Nanobody variants against the corrinoid adenosyltransferase MMAB

Target, MMAB: MFHVTNLFKLMESTSLRKLSSKSFPKIYTKTGDKGTSATYTGERRSKDDVIFEALGSTDELSSAIGLAAEYCKDQDLISRLQQVQCVLQDIGSCVATPHSSAREAHLKNTQFTPIYTEDLENWIDRYTEELPPLKNFILPSGGLCSAHLHVARSICRRAERRVVPLVKANEISQEPLKYLNRLSDFLFTAARFAAMKDGREEKNYQRPKHLDKSDSVK

Starting nanobody (numbered sequentially, not by an antibody scheme): QVQLVESGGGVVQPGRSLRLSCAASGSNFSIGKMGWYRQAPGKQRELVASIYSNTGSTNYADSVKGRFTISRDNSKNTMYLQMNSLKPEDTAVYYCYARATIYGGGGGRMLADYWGQGTQVTVSS

A model of the two together, with the target as the first chain:
Amino acid sequence: MFHVTNLFKLMESTSLRKLSSKSFPKIYTKTGDKGTSATYTGERRSKDDVIFEALGSTDELSSAIGLAAEYCKDQDLISRLQQVQCVLQDIGSCVATPHSSAREAHLKNTQFTPIYTEDLENWIDRYTEELPPLKNFILPSGGLCSAHLHVARSICRRAERRVVPLVKANEISQEPLKYLNRLSDFLFTAARFAAMKDGREEKNYQRPKHLDKSDSVK
Amino acid sequence: QVQLVESGGGVVQPGRSLRLSCAASGSNFSIGKMGWYRQAPGKQRELVASIYSNTGSTNYADSVKGRFTISRDNSKNTMYLQMNSLKPEDTAVYYCYARATIYGGGGGRMLADYWGQGTQVTVSS
Repeated sequence: MFHVTNLFKLMESTSLRKLSSKSFPKIYTKTGDKGTSATYTGERRSKDDVIFEALGSTDELSSAIGLAAEYCKDQDLISRLQQVQCVLQDIGSCVATPHSSAREAHLKNTQFTPIYTEDLENWIDRYTEELPPLKNFILPSGGLCSAHLHVARSICRRAERRVVPLVKANEISQEPLKYLNRLSDFLFTAARFAAMKDGREEKNYQRPKHLDKSDSVK
Repeated sequence: QVQLVESGGGVVQPGRSLRLSCAASGSNFSIGKMGWYRQAPGKQRELVASIYSNTGSTNYADSVKGRFTISRDNSKNTMYLQMNSLKPEDTAVYYCYARATIYGGGGGRMLADYWGQGTQVTVSS
């Protein structure tokens, strides 16, 4: 909540107001396509709603990662999770400064370098070398650090979905979206690594059994 | 799950070329990384080349740089290895490798490694 309030004030720049009045992408349609007035629960979404959802989701993701890191004992993983939190703050800056409201940032195309995503790929490779092969679906389990990393992984997928409309509208580059997509794989791998480091087994999916009534008589 | 099927191996003379293919098939998966590994008799399996689908970044073993080119057709989940200027030391079984995310119907998720059965490449005079 505190971070969302500060980011919201940042979004109230003159450039953002001008964007919302003149050049907002078609994913924020006015009521002209249906003739409906604005409602709090209507089908229409304002540009501010899309930005708020993306900012809220990335902030929530950073918080979930921070929580998981508090249970993490491996210093290398802690350091990488903190780097992810910093990159998520940079994603928040991209979302808060859409291309149509920041002409100079539009010309630079991205302050968000693809190197961040390459780091995730390299880190996945490194942890995977230390992990046994995975042959079955696993349940989110394996100790508190692992469990919280799986929560962060699920939140990451939601954050990715919330960023998609901004990328489709060309308000931000594809690079933050690529990062969030890869980050969910990293959090999966990190959760497995944390379970291994905590000496905990990952629980496999098992198809739920059902009881045949004839079996229960026997 | 993901199945990998290699093709294109064979016997060739030194200095000639071969092109290997690997097709990935299955349901509810996405490929994040693909690559080729090789294993010569009496040696450990070693990376030859890899490619990341998200970034397009490639990596090559020093012994094949400038001679081999890895590429991918993302629309078909198919990877290729163009092997030019083949040498006798390139003789090995070549394995397709993929790291894939598997999506379960109940929201389950698995990031796992998959291997093909291998295709023999023999470079001899």

All structures and effects described here were computed by a prediction model, and none was measured in an assay.

The first variant combined T55N in CDR2 with L111F in CDR3, and predicted binding was greatly reduced. In the starting template, T55 hydrogen-bonded to target E121, and L111 lay against target D185 and F188. The variant could not be placed reliably, so neither change could be singled out.

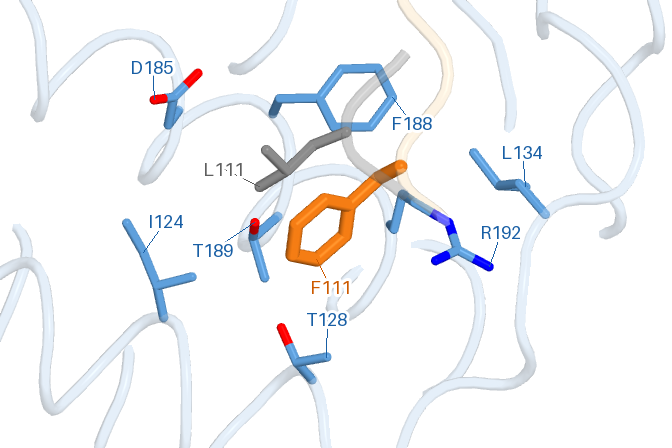
L111F near target D185 and F188, with the old side chain in gray, the new one in orange and target residues in blue. These views use one predicted model apiece and draw its polar contacts as dashes; the text follows the consensus of the predictions, so the two can differ.

Y52F in CDR2 was predicted to impair binding. The tyrosine had rested on target E121 and hydrogen-bonded to target D125. Phenylalanine lacks the hydroxyl for that bond, a plausible cause, although there was no dependable model of the new complex to check.

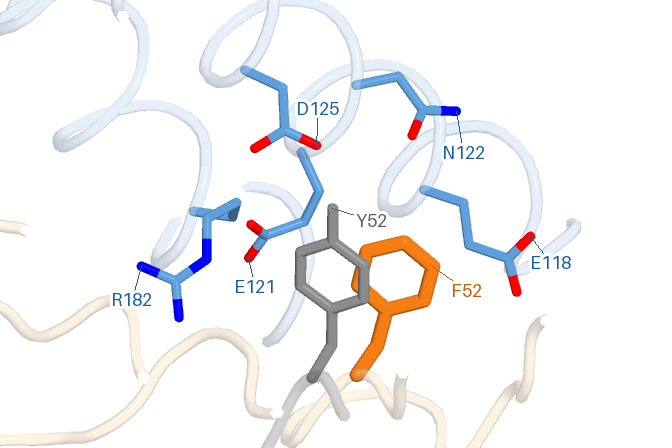
Y52F beside target E121 and D125.

With S57T in CDR2 and R109K in CDR3, predicted binding was essentially unchanged, and the template stayed. Threonine kept serine's hydrogen bond to target E118. Lysine, like arginine, formed a salt bridge with target D185 and hydrogen-bonded to target S184, so both changes seemed to preserve the existing chemistry.

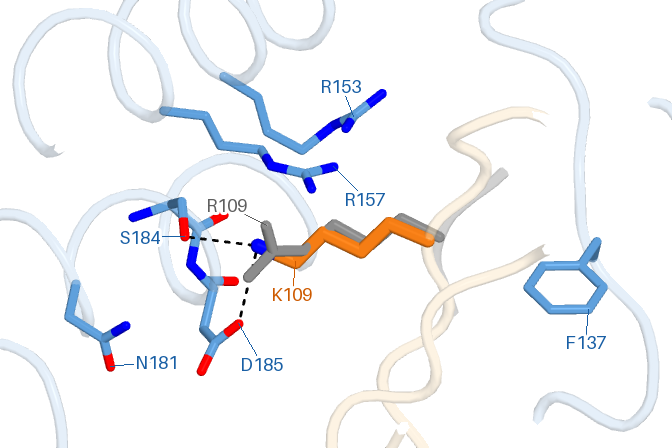
R109K among target R153, R157, S184 and D185.

R99Y and G107D, both in CDR3, were predicted to impair binding severely. R99 had lain across target I124 and T128 and formed a salt bridge with target D125, while G107 had no consistent partner. Losing the charge pair may have mattered, but the variant's placement was too uncertain to tell.

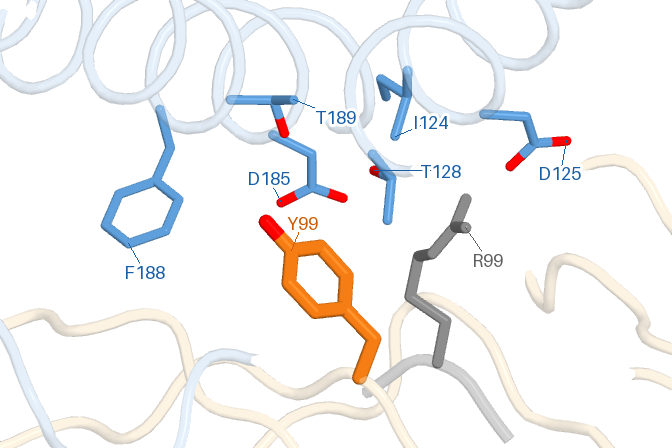
R99Y near target I124, D125 and T128.

The CDR3 pair I102V and G108L improved predicted binding and entered the template. Valine stayed on target F137, as isoleucine had. Glycine had only grazed that ring, whereas leucine packed against both it and target Y205. Covering these aromatics with a hydrophobic side chain was a likely benefit, though neither change was tried alone.

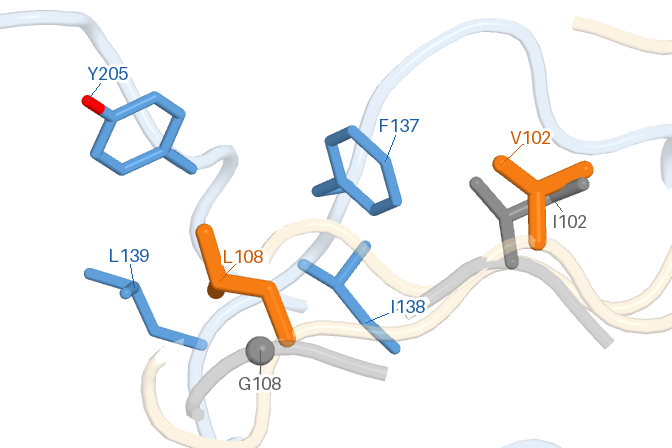
G108L and I102V with target F137 and Y205.

G105P, also in CDR3, was predicted to improve binding and was carried forward. The glycine had made no lasting contact, but proline joined binder L108 on target F137 and Y205. Its ring probably buried more of this patch, and it may also have stiffened a glycine-rich loop.

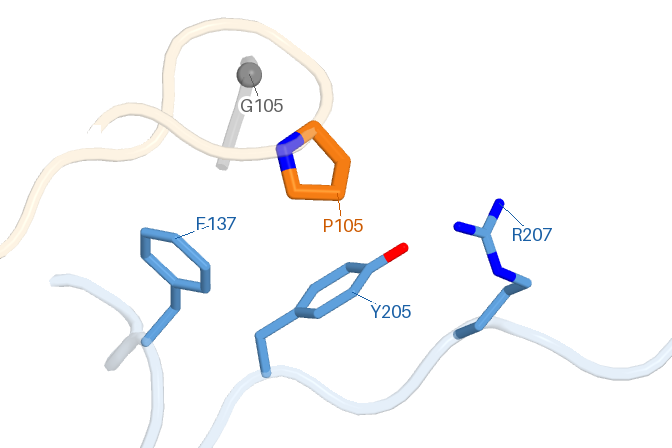
G105P beside target F137 and Y205.

For R99K with Y103W in CDR3, predicted binding was reduced. Lysine still reached target I124 and hydrogen-bonded to target T128, but arginine's salt bridge to target D125 was gone. Tryptophan, like tyrosine, only skimmed target F137 and R157. The lost bridge was the more visible difference, suggesting that positive charge alone might not suffice at binder position 99.

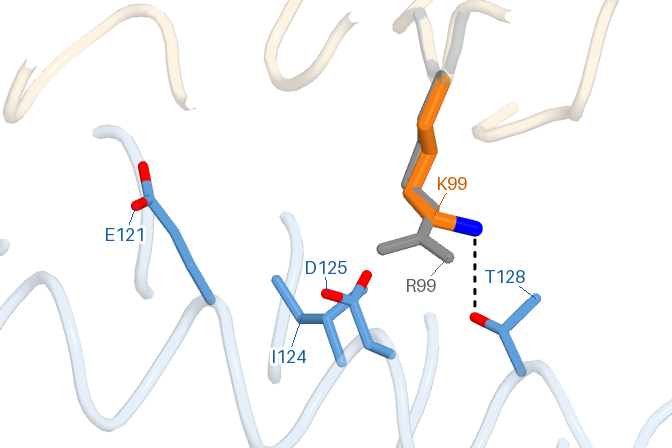
R99K with target I124, D125 and T128.

Combining S57A in CDR2 with L111R in CDR3 sharply reduced predicted binding. Alanine gave up the hydrogen bond to target E118. Arginine retained leucine's contact with target F188 but brought a positive charge close to target R182, where repulsion would be expected. Binder T101 also lost its hydrogen bond to target D185.

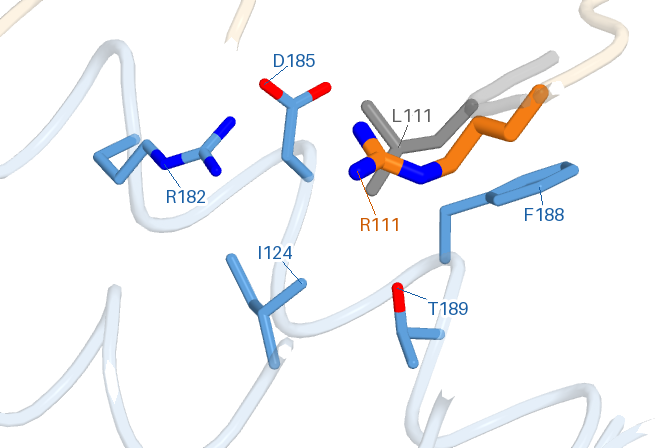
L111R among target R182, D185 and F188.

T55I in CDR2 was predicted to impair binding. Threonine had sat against target T117 and E118, while isoleucine met target T117 and K178 in a shifted complex. Binder Y52, S57 and T101 all lost hydrogen bonds, so the larger, nonpolar side chain apparently fitted this polar stretch of helix poorly.

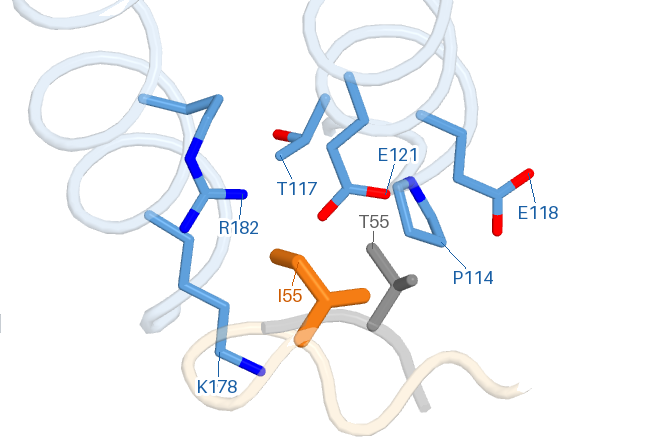
T55I near target T117, E118 and K178.

When L108F and L111F were made together in CDR3, predicted binding fell steeply. F108 kept target Y205 but traded target F137 for L139, and F111 touched target D185 and F188 as leucine had. The nanobody moved, and its S57 and T101 lost their hydrogen bonds. One or both rings may have been too bulky.

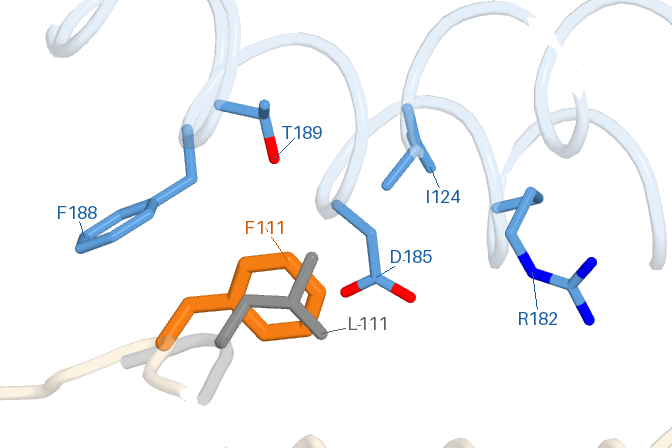
L111F with target D185 and F188.

A variant carrying N54K in CDR2 and A112V in CDR3 had reduced predicted binding. Both positions made only glancing contact before and after, yet the nanobody shifted and lost hydrogen bonds to target E118, S184 and D185. Lysine near target R182 may have been unfavorable, but the contacts offered no clear explanation.

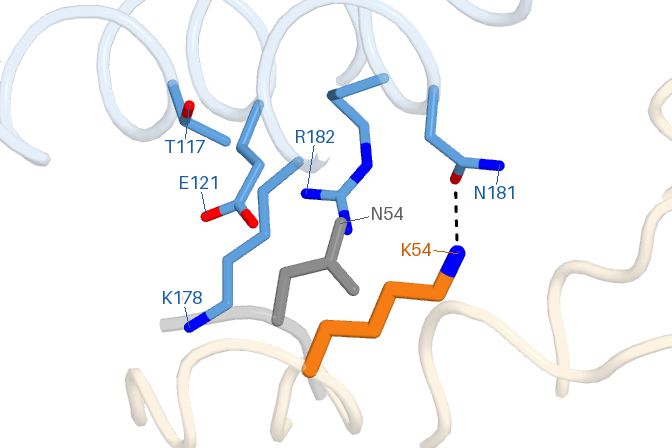
N54K near target K178, N181 and R182.

G32I in CDR1 and D113W in CDR3 were together predicted to impair binding. Binder position 32 remained at the fringe of the interface. Tryptophan spread over target T128, L131, P132 and P133, where aspartate had only brushed T128. However, binder T55, S57 and R99 each lost a contact, which may have outweighed the added surface.

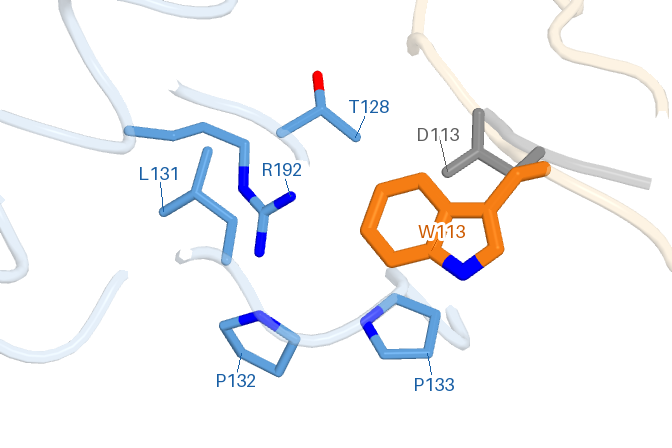
D113W beside target T128, L131, P132 and P133.

S57A alone left predicted binding about the same and was not adopted. The hydrogen bond from this CDR2 serine to target E118 disappeared, so it seemed dispensable. This pointed to L111R as the main cause of the earlier large drop.

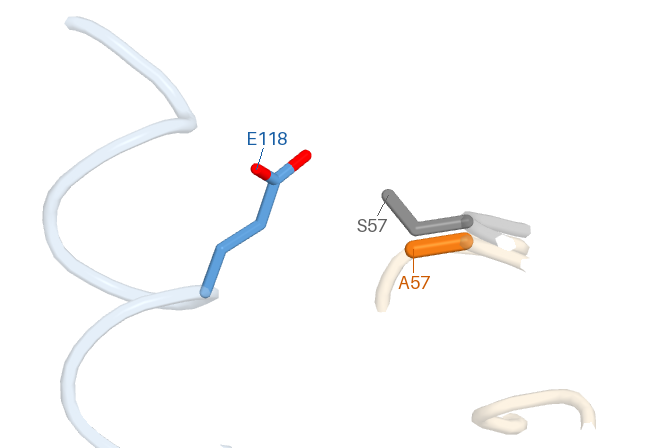
S57A next to target E118.

With N54L in CDR2 and R109Y in CDR3, predicted binding was improved, and both joined the template. Leucine packed against target K178, N181 and R182, which asparagine had scarcely reached. Tyrosine replaced arginine's salt bridge to target D185 with hydrogen bonding and lay against target R153, R157, S184 and F188. This removed a positive charge from beside target R157, which gained a hydrogen bond from binder Y103. Better packing and less repulsion were both plausible, but the two changes were not separated.

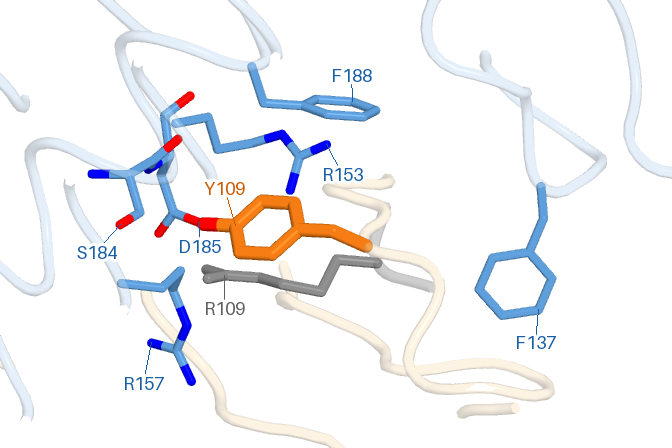
R109Y among target R153, R157, S184, D185 and F188.

The best design overall carried N54L, I102V, G105P, G108L and R109Y, and its predicted binding was greatly improved over the start.

Final nanobody: QVQLVESGGGVVQPGRSLRLSCAASGSNFSIGKMGWYRQAPGKQRELVASIYSLTGSTNYADSVKGRFTISRDNSKNTMYLQMNSLKPEDTAVYYCYARATVYGPGGLYMLADYWGQGTQVTVSS

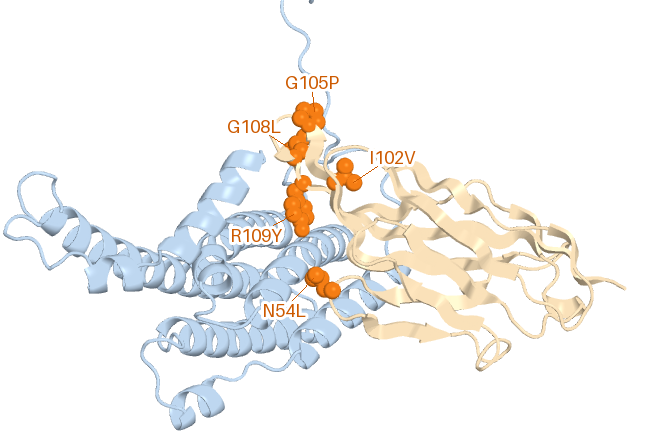
The whole final complex, with the target in pale blue, the nanobody in pale orange and the side chains that differ from the start as orange spheres.

Taken together, the predictions favored a binder that covered target F137 and Y205 with nonpolar side chains, here V102, P105 and L108. Along the target helix running through K178 to F188, they favored leucine at binder position 111 and the pairing of L54 with Y109, which supplied packing and hydrogen bonds without positive charge. The bond from binder T101 to target D185 was lost in several poorer variants and looked worth protecting.

On the acidic helix bearing target E121 and D125, the favored design kept polar partners: binder K33 and R99 for salt bridges, and Y52 and T55 for hydrogen bonds. Binder position 57 tolerated other small side chains. The predictions argued against removing the Y52 hydroxyl, putting isoleucine at binder position 55 or placing positive charge near target R182. Less certainly, because those changes came in pairs, they also disfavored replacing binder R99 or adding bulky aromatics at binder positions 108, 111 and 113.